The target was a MerR family transcriptional regulator from Capnocytophaga.

Target sequence: MEERISKEEIIRLYNIEVSFFNDLVSSGLIQTEVINNTTYLHYDQLSAFERFTNWHYDLEVNMAGLEIIHHLLEQIEALKR

Starting antibody Fv, numbered sequentially along each chain: VH: QVQLQESGPGLVKPSETLSLTCTVSGFSISGEPWHWVRQAPGKGLEWLGVILTDFFPKYNTPFTSRLTISVDTSKNQFSLKLSSVTAADTAVYYCARSFNRGFEHWGQGTLVTVSS VL: EIVLTQSPDFQSVTPKEKVTITCRASQSVDSRLHWYQQKPDQSPKLLIKHATTLESGIPSRFSGSGSGTDFTLTINSLEAEDAATYYCQQKGSSPWTFGQGTKLEIK

Here is the predicted structure of the unmutated complex.
């Protein structure tokens, strides 16, 4: 119950563009929940969100690149077991 | 609380390789972008490059042929090697942590002098 | 690469006065501009991130404004401890570049 954070708070805490958050959601890279017309990110998604944010803002990876990297990393993990 | 500390020789001869290490404490180096920035005496700040653990580094264009940034996760350290140095490479070298906004954490800096 | 031009290069100011430092980018960086304070023999310290957001622990007399190409750092009531060099820095497009710096001295 207390293990989620609103979209508005995420944007404020991480100082990101709203469009970037929306793109992560629409691409399926992060999952959110809508409760009473408020969008929430569960805390178990924070490390993934932070990773995508670092790749985008510090390495200049665009959304297409994030999707490809994410997919390839999942394939690598599946091959390990 | 994150702390960064640069270490390495303060004097390097021309044409040799400048080598520095940044030791990170209070935070795991894995999964975060780590930067090197330098400042020549009396001059402004110059970004050198960034590394994200288990990913290839990204370098400022003038340094792509001379700069190597690497990471050692077992020691929680990342390193800089700058080859073929000249007097123009004399500067204070800083390691820095960025969390998608700016450089929130900086090492104290270490002066490297390139001189015969 | 994006060139950041600060103004002024140097300013001698009286305590309690309002100080304004500008930073102009050669092309738009949206809001991806940050401000740092550097005192002699110290590493830079982040003051303002994302053009307007005050970093935790920074006094409220500091504020930032602007977007696109024109940005301003304001110190509303200067204190003696604010004597330092101030840099703007962009992360809109690599390489990440800094302004040439603005040195503030206390009269």
């Amino acid at each position: 119950m207390e293990e989620r954070i609103s979209k508005e708070e995420i944007i404020r805490l991480y100082n990101i563009e709203v469009s970037f958050f929306n793109d992560l959601v629409s691409s399926g890279l992060i999952q959110t929940e809508v409760i009473n017309n408020t969008t929430y990110l569960h805390y178990d998604q924070l490390s993934a969100f932070e990773r995508f944010t670092n790749w985008h803002y510090d390495l200049e990876v665009n959304m297409a690149g994030l999707e490809i990297i994410h997919h390839l990393l999942e394939q690598i993990e599946a091959l390990k077991r | 609380q994150v702390q960064l500390q640069e270490s390495g020789p303060g004097l390097v001869k021309p044409s040799e390789t400048l080598s520095l290490t940044c030791t990170v404490s209070g935070f795991s180096i894995s999964g975060e972008p780590w930067h090197w920035v330098r400042q020549a005496p009396g001059k402004g700040l110059e970004w050198l490059g960034v590394i994200l653990t288990d990913f290839f580094p990204k370098y400022n264009t003038p340094f792509t042929s001379r700069l190597t940034i690497s990471v050692d996760t077992s020691k929680n350290q990342f390193s800089l090697k700058l080859s073929s140095v000249t007097a123009a490479d004399t500067a204070v070298y800083y390691c820095a942590r960025s969390f998608n906004r700016g450089f929130e954490h900086w090492g104290q800096g270490t002066l490297v002098t390139v001189s015969s | 690469e994006i060139v950041l031009t600060q103004s002024p290069d140097f300013q001698s100011v009286t305590p309690k006065e309002k100080v304004t430092i500008t930073c102009r980018a050669s092309q738009s960086v949206d809001s991806r501009l940050h401000w740092y304070q550097q005192k002699p023999d110290q590493s830079p310290k982040l003051l303002i991130k994302h053009a307007t957001t005050l970093e935790s622990g920074i006094p409220s007399r500091f504020s930032g404004s602007g977007s696109g190409t024109d940005f301003t750092l304001t110190i509303n009531s200067l204190e003696a401890e604010d004597a330092a060099t101030y840099y703007c820095q962009q992360k809109g497009s690599s390489p990440w570049t800094f302004g040439q710096g603005t040195k503030l001295e206390i009269k």

All structures and outcomes here came from computed predictions of the interface, and no affinity was measured.

Round 1 put asparagine in place of heavy Phe99 and serine in place of light Lys49, and was predicted to be neutral. The phenyl ring had rested against target Tyr14 and Glu50, whereas asparagine only grazed target Tyr14 and Asn54. The serine gained a hydrogen bond to target Asn15 as light Thr53 lost one, and light Asp30 no longer sat near the like charge of target Glu17. Gains and losses may have cancelled, and the starting design remained the baseline.

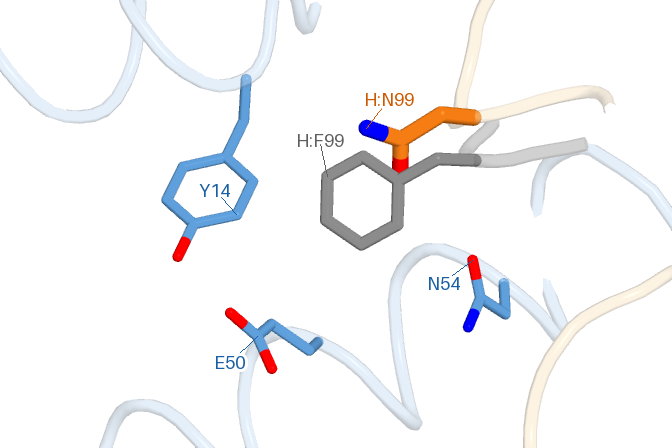
Asparagine (orange) in place of heavy Phe99 (gray), with target Tyr14, Glu50 and Asn54 in blue. Here and below, any dashes link polar atoms that lie close in one sampled model; the text goes by what most predictions agree on, which may be fewer bonds.

Round 2, with aspartate in place of heavy Leu52 and glutamate in place of heavy Arg101, gave a far poorer predicted binder. Leucine had lain against target Trp55 and Leu59, and arginine against target Asn15. The variant could not be placed reliably. Adding acids beside a hydrophobic patch on an already acidic surface was plausibly costly, though neither mutation was tested alone.

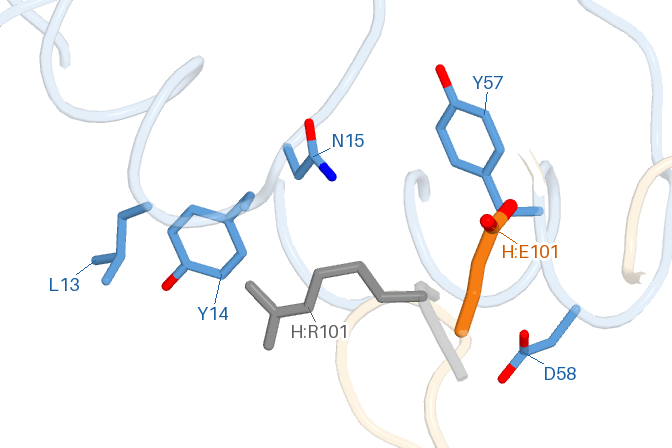
Glutamate in place of heavy Arg101, with target Tyr14, Asn15, Tyr57 and Asp58.

In round 3, threonine in place of light Ser31 left predicted binding about the same. Neither residue made a consistent contact with the target. Heavy Lys58 picked up a contact with target Leu59, but the baseline was kept.

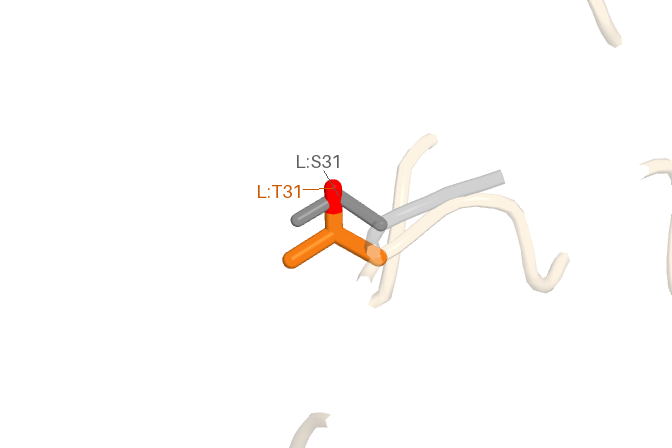
Threonine in place of light Ser31, with no target residue near enough to draw.

Round 4 tried asparagine in place of light Ser93, which was predicted to be harmless but no improvement. Both small polar side chains only brushed target Glu60, so the exchange probably had little to act on.

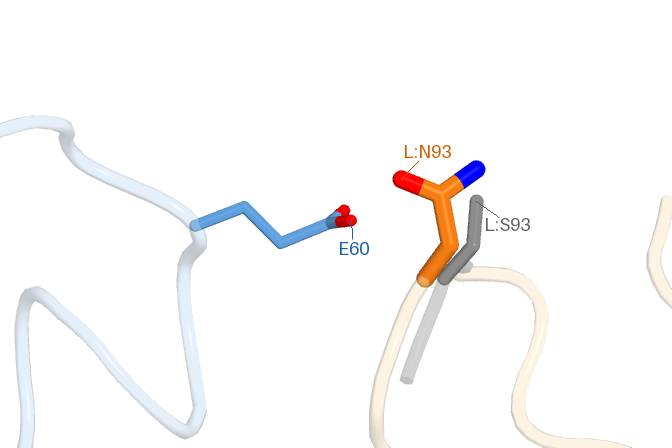
Asparagine in place of light Ser93, with target Glu60.

Round 5 combined arginine in place of heavy Lys58 with aspartate in place of heavy Ser98, and came out behind in the prediction. The lysine had formed a salt bridge with target Glu60, and the serine a hydrogen bond with target Asp58. No dependable binding geometry emerged. Arginine preserved the positive charge, so repulsion between the new aspartate and target Asp58 was a reasonable, unproven suspect.

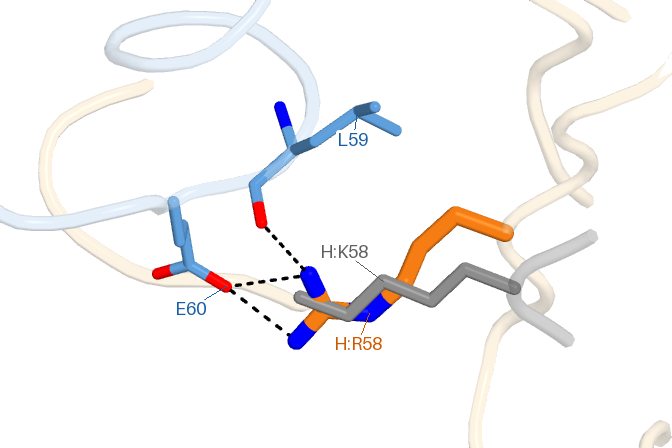
Arginine in place of heavy Lys58, with target Leu59 and Glu60.

With isoleucine in place of heavy Asn100 and glycine in place of light Trp96 in round 6, predicted binding was much weaker. The asparagine had only skimmed target Tyr14, but the tryptophan had pressed against target Asp58 and Glu60. The variant's position was too uncertain to assign contacts. Removing the large ring may have left a hollow, although the isoleucine could also have contributed.

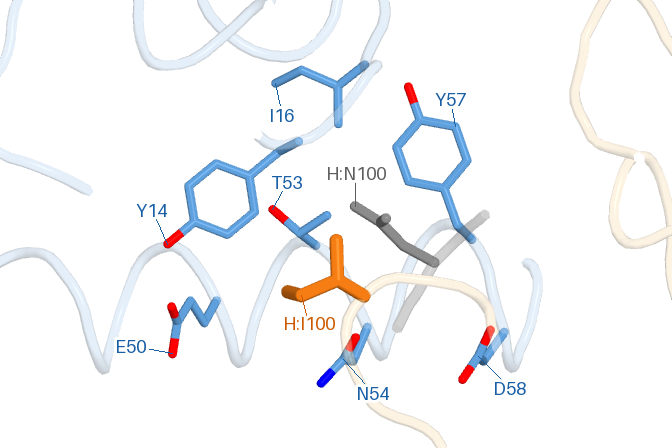
Isoleucine in place of heavy Asn100, with target residues including Tyr14, Asn54 and Tyr57.

Round 7 introduced asparagine in place of heavy Val50 and was predicted to be deleterious. Both residues made only marginal contact with target Asp58 and Leu59. Some contacts formed elsewhere, but heavy Phe55 left target Leu59 and light Thr53 lost its hydrogen bond to target Asn15. These mixed changes did not clearly explain the result; a polar amide may have been ill suited beside the target leucine.

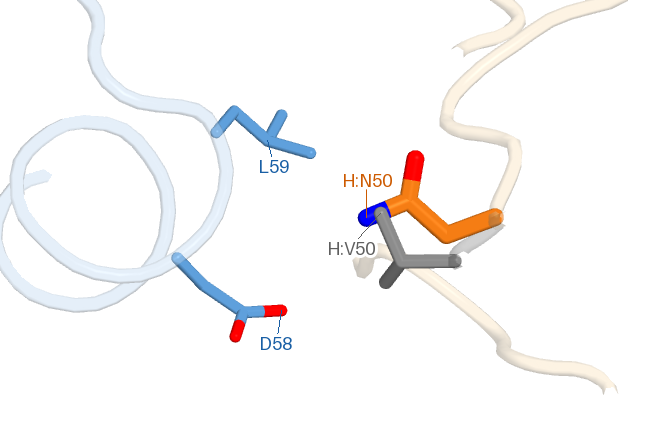
Asparagine in place of heavy Val50, with target Asp58 and Leu59.

Round 8 used asparagine in place of heavy Lys58 and methionine in place of heavy Phe99, making a poorer predicted binder. The short, neutral asparagine could not keep the salt bridge to target Glu60. Methionine found no lasting partner where the ring had met target Tyr14 and Glu50, and heavy Phe55 lost contact with target Leu59. Since round 1 had tolerated losing that ring, the broken salt bridge seemed the likelier cause.

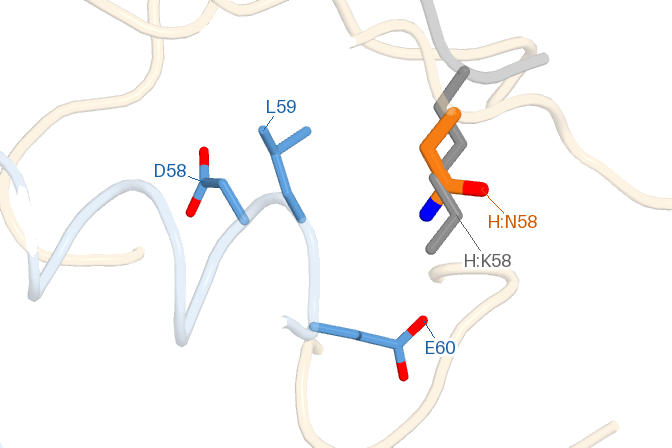
Asparagine in place of heavy Lys58, with target Asp58, Leu59 and Glu60.

In round 9, valine in place of heavy Pro33 came out ahead in the prediction. Proline had sat against target Asn54 and Asp58, while valine met target Asp58 and the hydrophobic Leu59 as the binder shifted. Heavy Gly31 gained backbone hydrogen bonds to target Arg51 and Trp55, and heavy Glu32 formed a salt bridge with that arginine. Light Asp30 also moved clear of target Glu17, although heavy Phe55 lost target Leu59 and light Thr53 lost its bond to target Asn15. Lifting proline's backbone constraint may have let the loop settle more favorably. This design became the baseline.

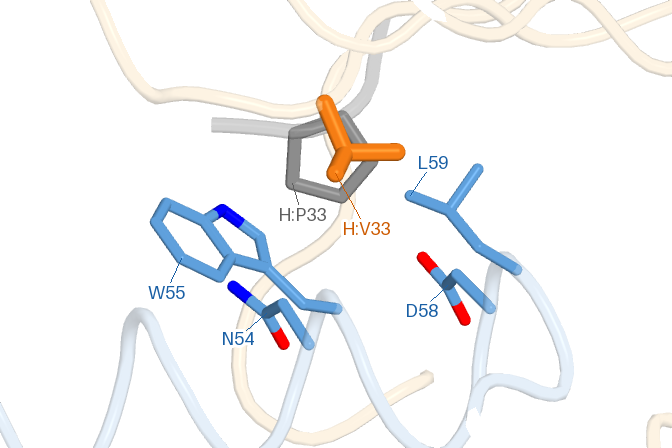
Valine in place of heavy Pro33, with the earlier binder laid onto the variant's pose beside target Asn54, Trp55, Asp58 and Leu59.

Round 10 put valine in place of heavy Phe56, threonine in place of heavy Ser98 and isoleucine in place of heavy Phe99, and predicted binding was stronger. Threonine kept the hydrogen bond to target Asp58 and, with its extra methyl group, fitted against target Asn54 and Asp58. Both heavy Thr98 and Ile99 made backbone hydrogen bonds to target Asn54. The ring contacts disappeared, from heavy position 56 to target Leu59 and Val61 and from heavy position 99 to target Glu50. A closer fit around target Asn54 may have outweighed these losses, but no single mutation could be credited. All three were carried forward.

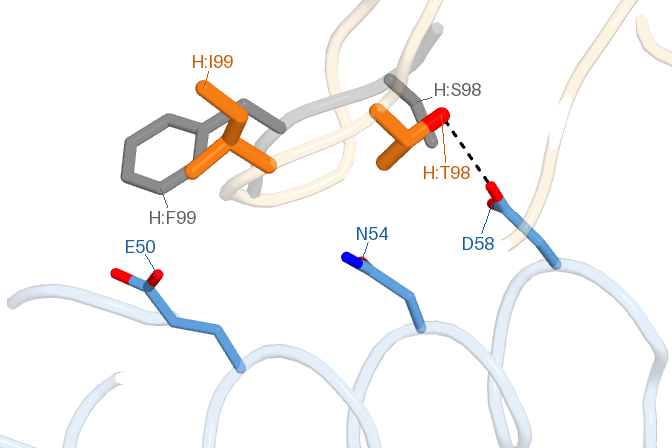
Threonine in place of heavy Ser98 and isoleucine in place of heavy Phe99, with target Glu50, Asn54 and Asp58.

Asparagine in place of heavy Ser30, in round 11, was predicted to be neutral. It turned a glancing contact with target Glu77 into a hydrogen bond, while heavy Glu32 lost its packing against target Arg51. Hydrogen bonds compete with water, which may explain the lack of gain. The mutation was not kept.

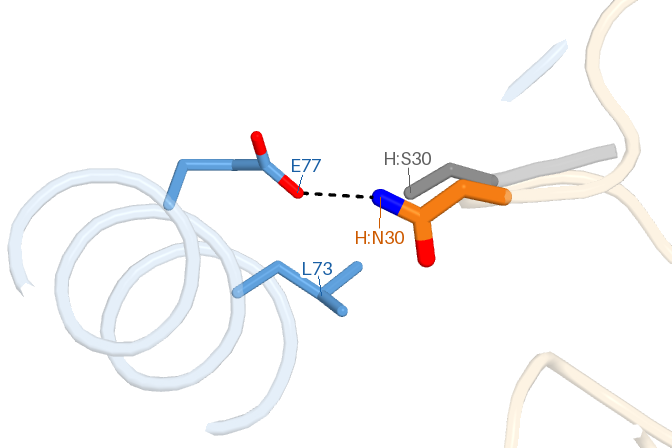
Asparagine in place of heavy Ser30, with target Leu73 and Glu77.

Round 12 brought isoleucine in place of heavy Thr98, glycine in place of heavy Ile99 and tryptophan in place of heavy Arg101, and was predicted to be very harmful. Heavy position 98 lost its hydroxyl and its hold on target Asn54 and Asp58, and the glycine scarcely reached either. Arginine had bonded to the backbone of target Tyr14 and Asn15 and leaned on target Tyr57; tryptophan instead lay against target Leu13 and Tyr14. Dismantling this polar network probably cost more than heavy Asn100 recovered through a new backbone bond to target Asn54.

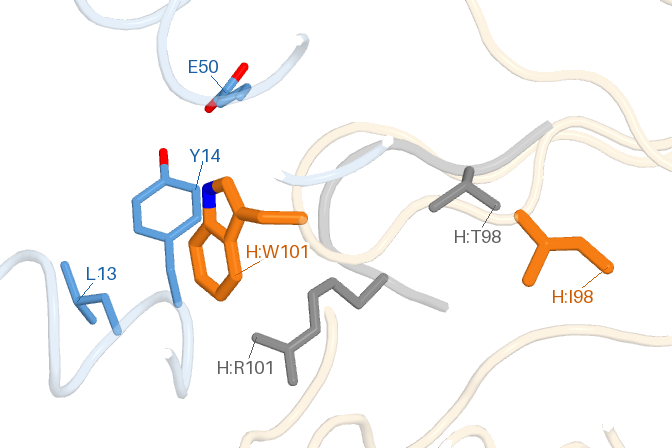
Tryptophan in place of heavy Arg101 and isoleucine in place of heavy Thr98, with the earlier binder laid onto the variant's pose beside target Leu13, Tyr14 and Glu50.

In round 13, serine in place of heavy Ile99 came out level in the prediction. The backbone hydrogen bond to target Asn54 lapsed, as did the contact between heavy Lys58 and target Leu59. Neither appeared essential, and the baseline kept its isoleucine.

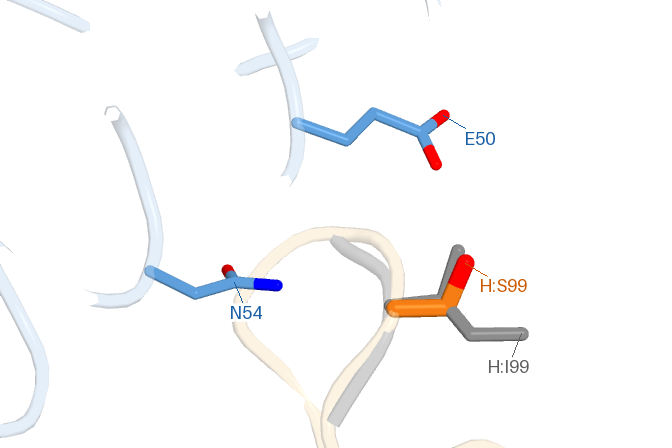
Serine in place of heavy Ile99, with target Glu50 and Asn54.

Round 14 paired asparagine in place of heavy Thr53 with phenylalanine in place of light Trp96, giving a better predicted binder. Asparagine had less contact with target Leu73 than threonine had. The smaller aromatic ring stayed against target Asp58 but gave up target Glu60, and heavy Phe55 lost target Ile69. These losses did not explain the improvement, and the two effects were not separated. Both mutations entered the baseline.

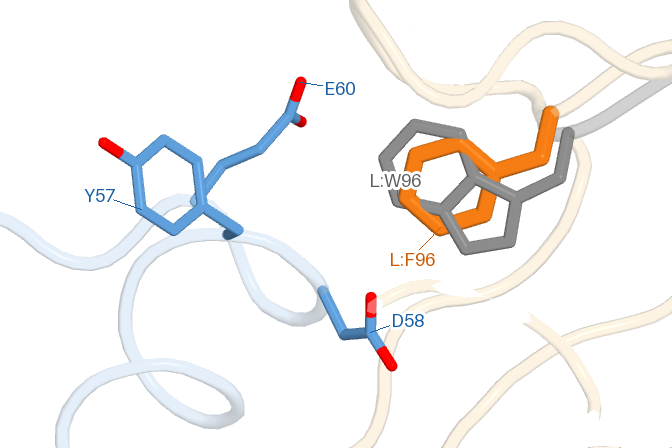
Phenylalanine in place of light Trp96, with target Tyr57, Asp58 and Glu60.

Round 15 set aspartate in place of heavy Gly31, asparagine in place of heavy Leu52 and aspartate in place of heavy Thr98, and fell far behind in the prediction. Glycine had made a backbone bond to target Trp55, leucine had nestled among target Trp55, Leu59 and Ile69, and threonine had bonded to target Asp58. The modelled complex was unreliable. As in rounds 2 and 5, lost hydrophobic packing and charge repulsion were plausible causes.

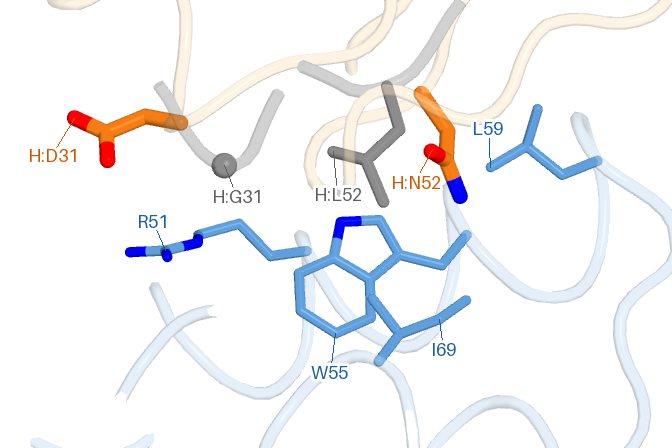
Asparagine in place of heavy Leu52 and aspartate in place of heavy Gly31, with the variant laid onto the earlier pose beside target Arg51, Trp55, Leu59 and Ile69.

Round 16, with arginine in place of heavy Lys58 and aspartate in place of heavy Ile99, was predicted to be deleterious. Arginine kept lysine's contacts with target Leu59 and Glu60 and added a bond to that leucine's backbone, but light Ser94 lost a hydrogen bond to target Glu60. Aspartate dropped the backbone bond to target Asn54. Serine had done so without penalty, so the added negative charge or the bulkier arginine was more probably responsible.

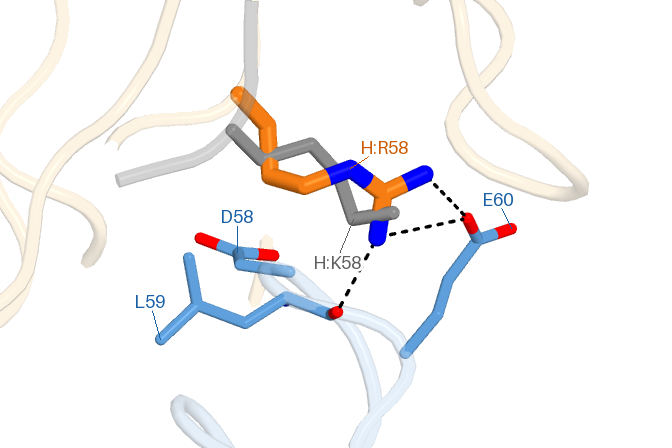
Arginine in place of heavy Lys58, with target Asp58, Leu59 and Glu60.

The best design overall came from round 14 and was a far better predicted binder than the start, with a confidently modelled interface. It carried heavy Val33, Asn53, Val56, Thr98 and Ile99, and light Phe96.

Final sequence: VH: QVQLQESGPGLVKPSETLSLTCTVSGFSISGEVWHWVRQAPGKGLEWLGVILNDFVPKYNTPFTSRLTISVDTSKNQFSLKLSSVTAADTAVYYCARTINRGFEHWGQGTLVTVSS VL: EIVLTQSPDFQSVTPKEKVTITCRASQSVDSRLHWYQQKPDQSPKLLIKHATTLESGIPSRFSGSGSGTDFTLTINSLEAEDAATYYCQQKGSSPFTFGQGTKLEIK

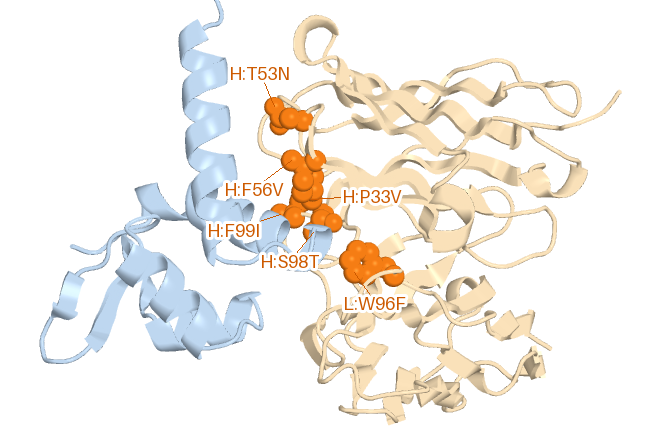
The final complex, with the target pale blue, the binder pale orange and side chains that differ from the start as orange spheres.

The predictions favored surrounding the target's acids with hydrogen-bond donors and positive charges. Heavy His35, heavy Thr98 and light Lys91 met target Asp58, heavy Lys58 and light Ser94 met target Glu60, and light Arg32 met target Glu17. The target patch of Trp55, Leu59 and Ile69 suited aliphatic side chains at heavy positions 33, 50 and 52, with valine at 33 the only gain traced to one mutation. Also favored were an aromatic ring at light position 96 and polar heavy Asn100 and Arg101 along the target backbone from Leu13 to Asn15. Heavy position 99 tolerated several uncharged residues.

The predictions argued against asparagine at heavy position 50. On the less certain evidence of combined mutations, they also disfavored polar residues at heavy 52, acids at heavy 31, 98, 99 or 101, loss of the hydroxyl at heavy 98, replacement of heavy Lys58 or Arg101, and glycine at light 96.